# Nanobody mutations against an RNA-binding S4 domain-containing protein

Target, from Actinomycetes: MSEIQDVPVRLPVKLGQFLKLSGLVDSGSEASDLIASGDVDVDGELETRRGRQLHGGEIVTVTTDAWEARGRVVDASA

Starting nanobody (VHH): EVQLVESGGGLVQPGGSLTLSCAASGFTSSKDFMAWYRQAPGKKRELVAGIFKDGSIYYDDSVKGRFTISRDNAKNSVYLQMNSLRAEDTAVYYCARYSPTDDDDYEPVWGQGTLVTVSS

Predicted starting complex, target first:
């Protein structure tokens, strides 16, 4: 099971932006591709909208054929 | 043109220190979230430390008390002072820029990375 990385963001944050801030992707295009292809879930639920808003505490999981990574949405102002 | 250039990586013994530098050009780094990430062999890239435009600072728990992020606005540069280095700090370190409070149309800017190896 992959380790969950805490990712501090100012809330609310959109899913596409969260993936960029997490360091898991190099670009917004890569984030959009992962989300659209069904490789991303939020709290265990598939999410295909890059504009899904995150409010703190969610676990975002990226799962591809090659790798898996998880990030927790953490309020940067805390 | 927006660019980030990392420097300062190298080979160091456990317990040693290094200072990484990130020179920014094409934008004013004090107006954005600037951060250091690292990627160890066989792992995904992870956030190490960040500095927000208001001066707020974040550290990953694994580096608290050993690493210090700072910014020199006159030189448009961000630094990572790494002390008490351990073998597990071995990684390629990346500087990155983005504005987490802006709309989601911005692209992050990454440097090419600088290698830090902690080995006796």
């Amino acid at each position: 099971m992959s380790e969950i990385q805490d990712v501090p963001v100012r809330l609310p944050v959109k899913l596409g932006q969260f993936l960029k801030l997490s360091g898991l992707v190099d670009s917004g295009s890569e984030a959009s591709d992962l989300i659209a292809s069904g490789d991303v879930d939020v709290d265990g639920e598939l999410e295909t909208r890059r504009g899904r808003q995150l409010h703190g505490g969610e676990i975002v999981t990226v799962t591809t054929d090659a790798w898996e990574a998880r990030g927790r949405v953490v309020d940067a102002s805390a | 043109e927006v660019q980030l250039v990392e420097s300062g990586g190298g080979l160091v013994q456990p317990g040693g220190s290094l200072t990484l530098s990130c020179a920014a050009s094409g934008f004013t780094s004090s107006k954005d979230f600037m951060a250091w990430y690292r990627q160890a062999p066989g792992k995904k890239r992870e956030l190490v430390a960040g500095i927000f435009k208001d001066g707020s600072i974040y550290y990953d728990d694994s580096v608290k008390g050993r690493f210090t992020i700072s910014r020199d606005n006159a030189k448009n540069s961000v630094y990572l002072q790494m002390n008490s280095l351990r073998a597990e700090d071995t990684a390629v370190y990346y500087c990155a820029r983005y504005s987490p409070t802006d709309d989601d149309d911005y692209e992050p800017v990454w440097g090419q990375g600088t290698l830090v190896t902690v080995s006796s």

The target site included helical residues Q17, K20 and L21, strand residues D6 and P8, and loop residues R10, G23 to S27, R50 and A76. The nanobody met it with all three CDRs and part of its framework. Numbering runs sequentially along each chain and follows no antibody scheme.

All structures and outcomes were computed predictions, untested by experiment. Each round mutated the incumbent, the best design up to that point.

## Round 1: Y106A

Y106A was expected to make binding neither stronger nor weaker, and the incumbent stayed. This CDR3 position lost its ring contact with target Q17 but kept a backbone hydrogen bond to target K20, suggesting that the ring was dispensable.

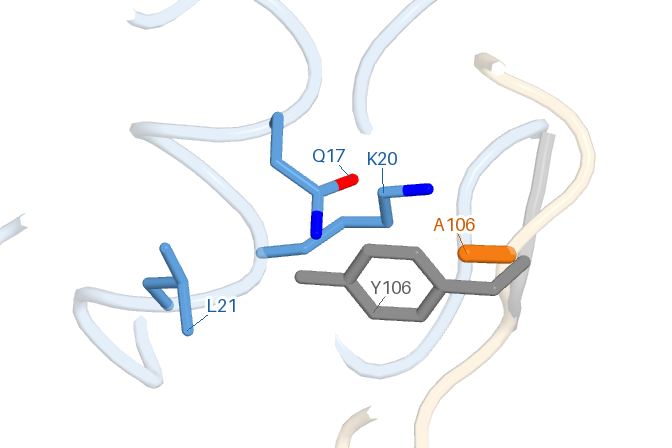
Y106A beside target Q17, K20 and L21, with the old side chain gray, the new one orange and target residues blue. Each close-up shows one of several predicted models, with close polar atoms joined by dashes; the text follows the consensus of the predictions, so the two can differ.

## Round 2: P108L

As modeled, P108L appeared to leave binding about the same, and it was not kept. The CDR3 proline had rested against target K20 and S27. Leucine retained only the K20 contact, which apparently sufficed in this design.

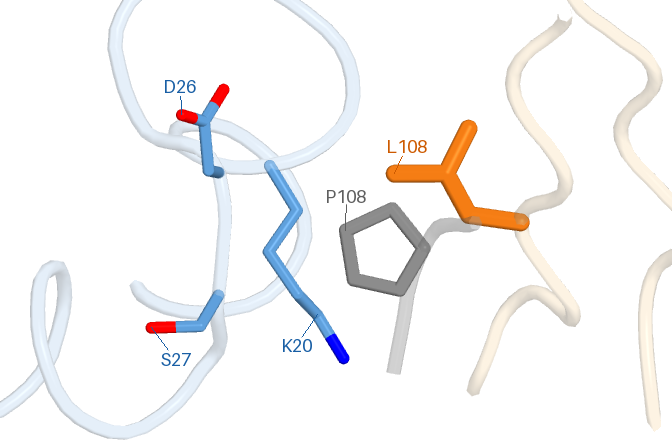
P108L with target K20, D26 and S27.

## Round 3: S56V

S56V helped predicted binding greatly and was carried forward. The CDR2 serine had made no lasting target contact, while valine grazed target R10 and A76. A small nonpolar group may suit this edge, though such light contact hardly explained so large a gain.

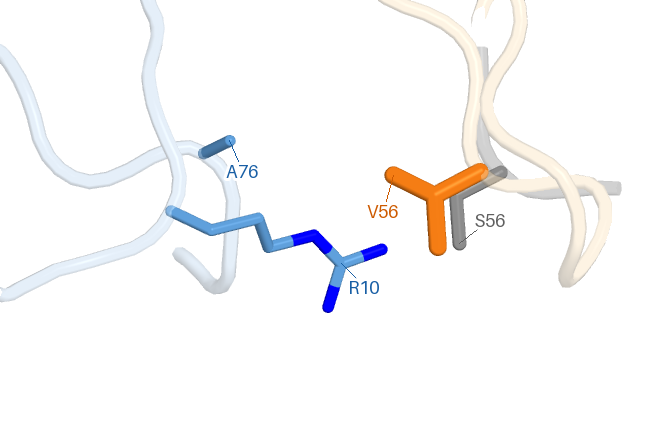
S56V with target R10 and A76.

## Round 4: Y58W

The computed effect of Y58W was an improvement in binding, and it joined the incumbent. The CDR2 tyrosine had lain against target P8. Tryptophan reached D6 as well, so its larger ring probably helped by covering more of the strand.

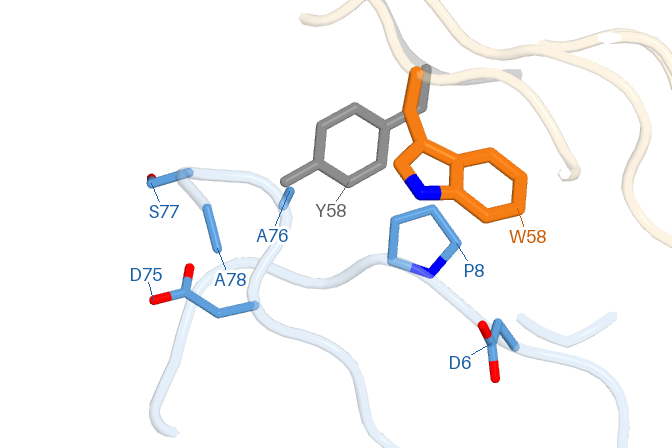
Y58W with target D6, P8 and D75 to A78.

## Round 5: V56S

For V56S, the predicted outcome was a loss of affinity, so valine stayed. Serine gave up the light contacts with target R10 and A76, and binder D54 lost its salt bridge to R10. Valine may therefore have supported that neighboring charge pair.

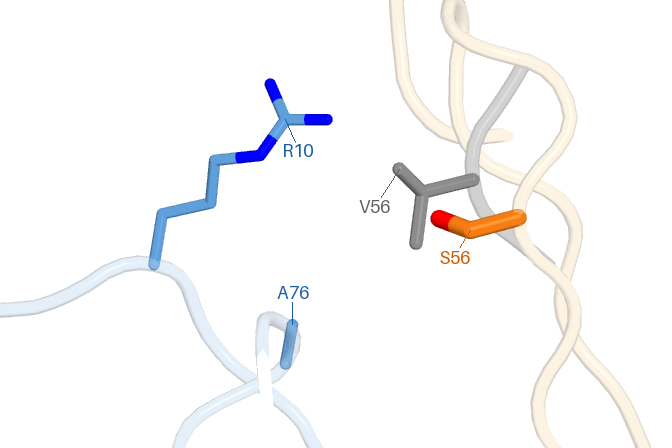
V56S with target R10 and A76.

## Round 6: S99I and D105E

The variant with S99I and D105E was predicted to bind better than the incumbent, and both CDR3 mutations were kept. Neither residue at 99 made steady target contact. E105 preserved aspartate's salt bridges to target K20 and R50, lost a backbone hydrogen bond to K20, and leaned on target Q17 instead of hydrogen bonding to it. The longer acid may have fitted better, but neither mutation could be credited alone.

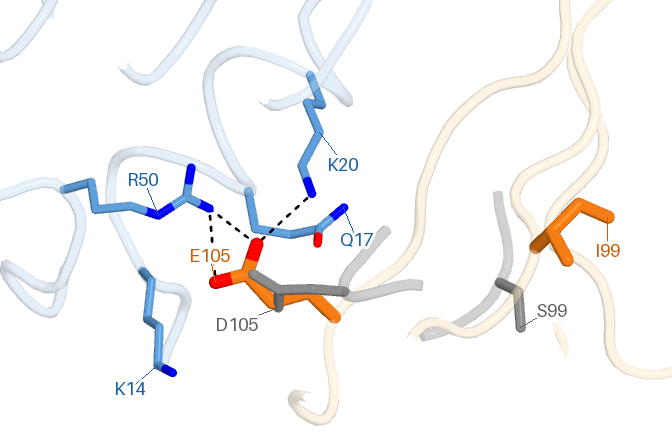
S99I and D105E with target K14, Q17, K20 and R50.

## Round 7: E105Q

There was reason to expect weaker binding from E105Q, and it was dropped. Glutamine lost both salt bridges and only brushed target K14, Q17 and K20. Since it is about the size of glutamate, the missing charge was the likely cause.

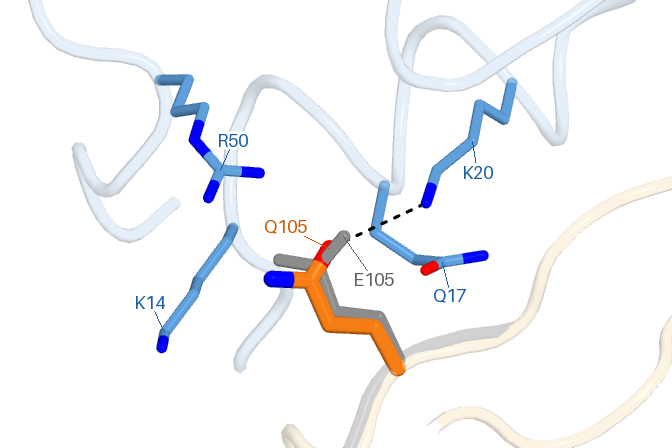
E105Q with target K14, Q17, K20 and R50.

## Round 8: W58Y

When W58Y was modeled, it appeared to impair binding, so tryptophan remained. Tyrosine still met target P8 but no longer reached D6, again suggesting that the broader ring suited this strand.

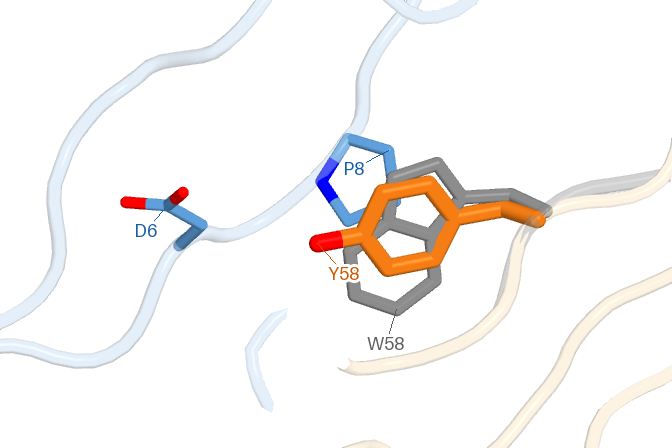
W58Y with target D6 and P8.

## Round 9: F33A and D54A

Together, F33A and D54A hurt predicted binding badly and were discarded. CDR1 lost its hydrophobic contact with target L21, and CDR2 lost its salt bridge to target R10, which now lay near the similarly charged binder K53. Binder Y98 also stopped resting on target K20. This round could not divide the cost between the mutations.

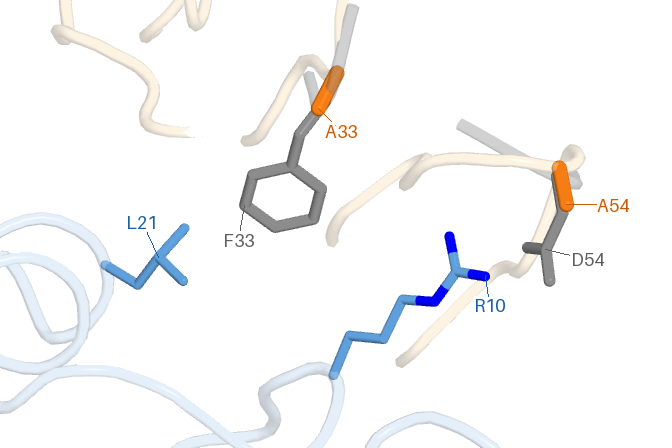
F33A and D54A with target R10 and L21.

## Round 10: E107S

The computed effect of E107S was reduced binding, and the incumbent stood. The CDR3 glutamate had formed a salt bridge with target K20, contacted S27 and hydrogen bonded to the G28 backbone. Serine offered just a hydrogen bond to K20, probably lacking the reach and charge to do more.

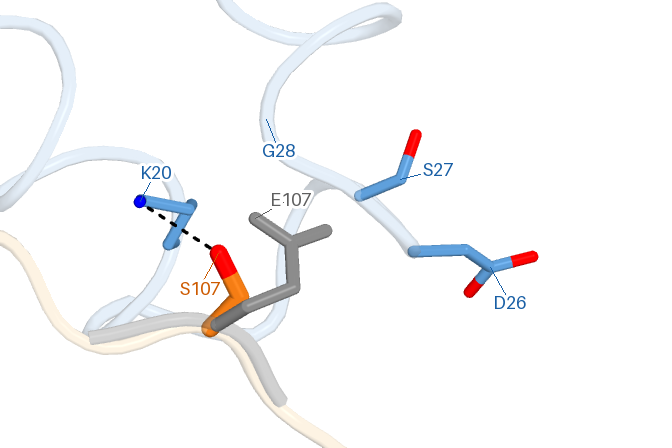
E107S with target K20, D26, S27 and G28.

## Round 11: E107Q and P108L

For E107Q with P108L, the prediction was a large loss of affinity, and neither was kept. Glutamine held none of glutamate's contacts, and leucine only skimmed target K20 and D26. Binder Y98 lost its hold on K20, and binder R45 its hydrogen bond to the target V25 backbone. P108L had been tolerated only in an earlier design, so E107Q could not take all the blame.

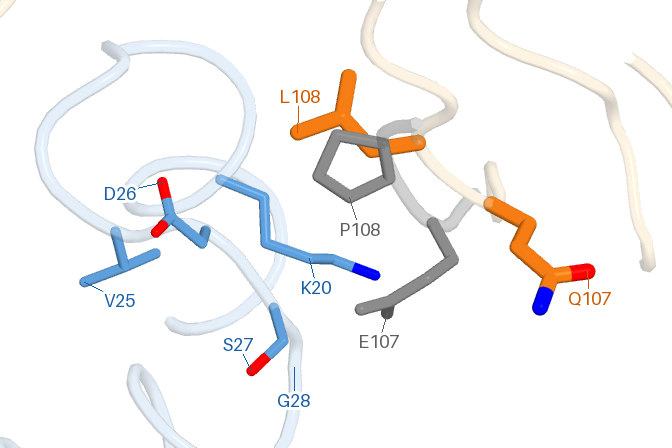
E107Q and P108L with target K20 and V25 to G28.

## Round 12: D54N and E105D

The variant with D54N and E105D was predicted to bind far worse than the incumbent and was set aside. D105 still paired with target K20 and R50 but lost Q17. Neutral N54 lost the salt bridge to target R10, leaving binder K53 near that arginine, and framework Y37 no longer packed against target L21. Either mutation could have contributed.

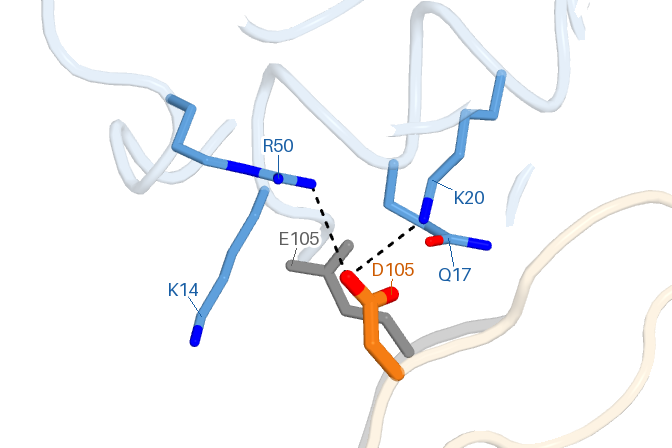
E105D with target K14, Q17, K20 and R50.

## Round 13: P108T

P108T was expected to make binding much weaker, so proline stayed. Threonine replaced the close fit against target K20 with glancing contacts to K20 and D26. Binder Y106 gained packing against target Q17, but binder E107 lost its K20 salt bridge and S27 contact, and binder R45 its bond to target V25. Proline may have helped position the loop, although leucine had served in the starting design.

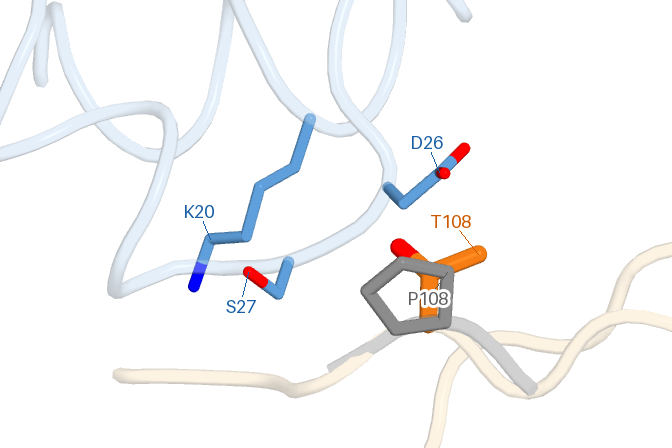
P108T with target K20, D26 and S27.

## Round 14: Y98L

In the model, Y98L appeared to impair binding, and it was not adopted. Leucine preserved this CDR3 position's packing against target K20 and L21 but lost the hydrogen bond to the K20 backbone. Binder E107 also lost its salt bridge. Hydrophobic contact alone seemed insufficient here.

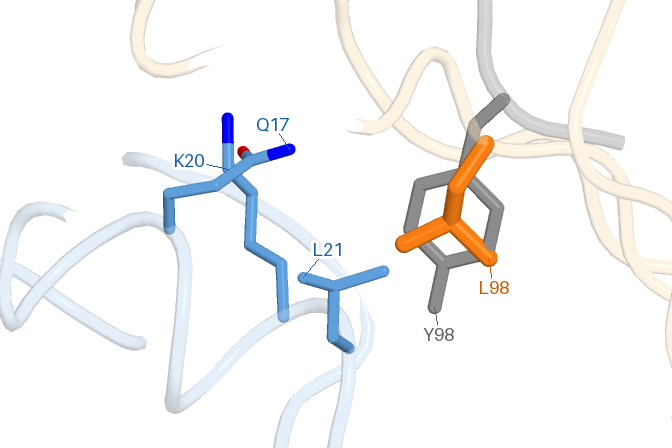
Y98L with target Q17, K20 and L21.

## Round 15: D54A

D54A alone hurt predicted binding severely and was rejected. The salt bridge to target R10 vanished, and binder K53 again sat near that positive charge. Binder Y37, R45 and F52 lost contacts with target L21, V25 and A76, respectively, suggesting that aspartate steadied the wider interface.

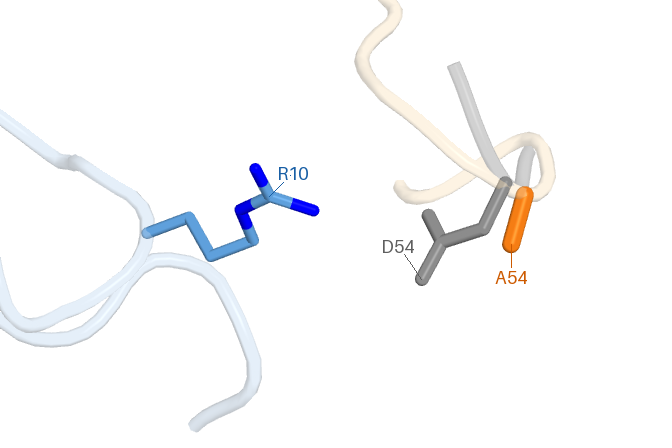
D54A with target R10.

## Round 16: D54I

The computed effect of D54I was a large reduction in binding, leaving the incumbent in place. Isoleucine could not supply the charge that had paired with target R10. The variant could not be placed reliably on the target, so its contacts remained unknown.

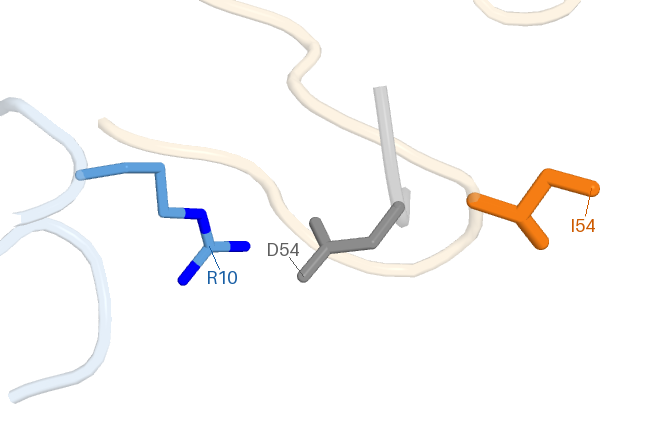
D54I overlaid on the earlier design's pose, with target R10.

## The final design and what the target favored

The best design carried S56V, Y58W, S99I and D105E. It was predicted to bind far better than the start, with a confidently modeled interface.

Final sequence: EVQLVESGGGLVQPGGSLTLSCAASGFTSSKDFMAWYRQAPGKKRELVAGIFKDGVIWYDDSVKGRFTISRDNAKNSVYLQMNSLRAEDTAVYYCARYIPTDDDEYEPVWGQGTLVTVSS

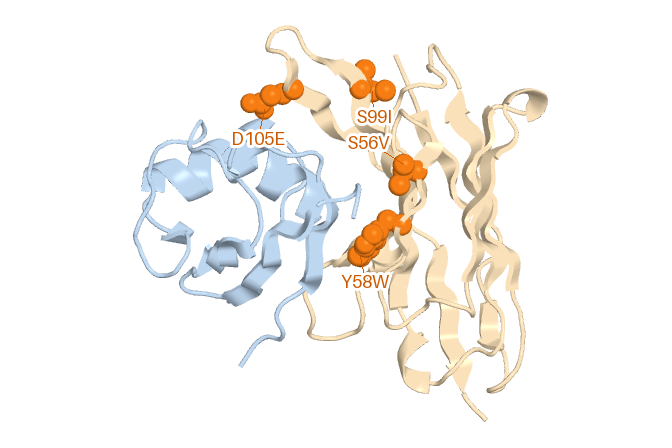
The final complex, with the target pale blue, the binder pale orange and the mutated side chains as orange spheres.

The predictions favored acidic binder residues facing the target's basic ones: D54 against R10, E105 against K20 and R50, and E107 against K20. They also favored a broad ring at binder position 58 over target D6 and P8, valine at 56, a hydrogen-bonding tyrosine at 98 and proline at 108.

Binder F33 and framework Y37, R45 and W110 covered the target from L21 to D26, but they were never varied individually, and neither was I99. The ring at 106 appeared dispensable in the starting design.

The predictions argued against removing the negative charge at 54, 105 or 107. Position 54 looked especially sensitive, perhaps because its acid also offset the repulsion between binder K53 and target R10. Serine at 56, tyrosine at 58, leucine at 98 and particularly threonine at 108 were also disfavored.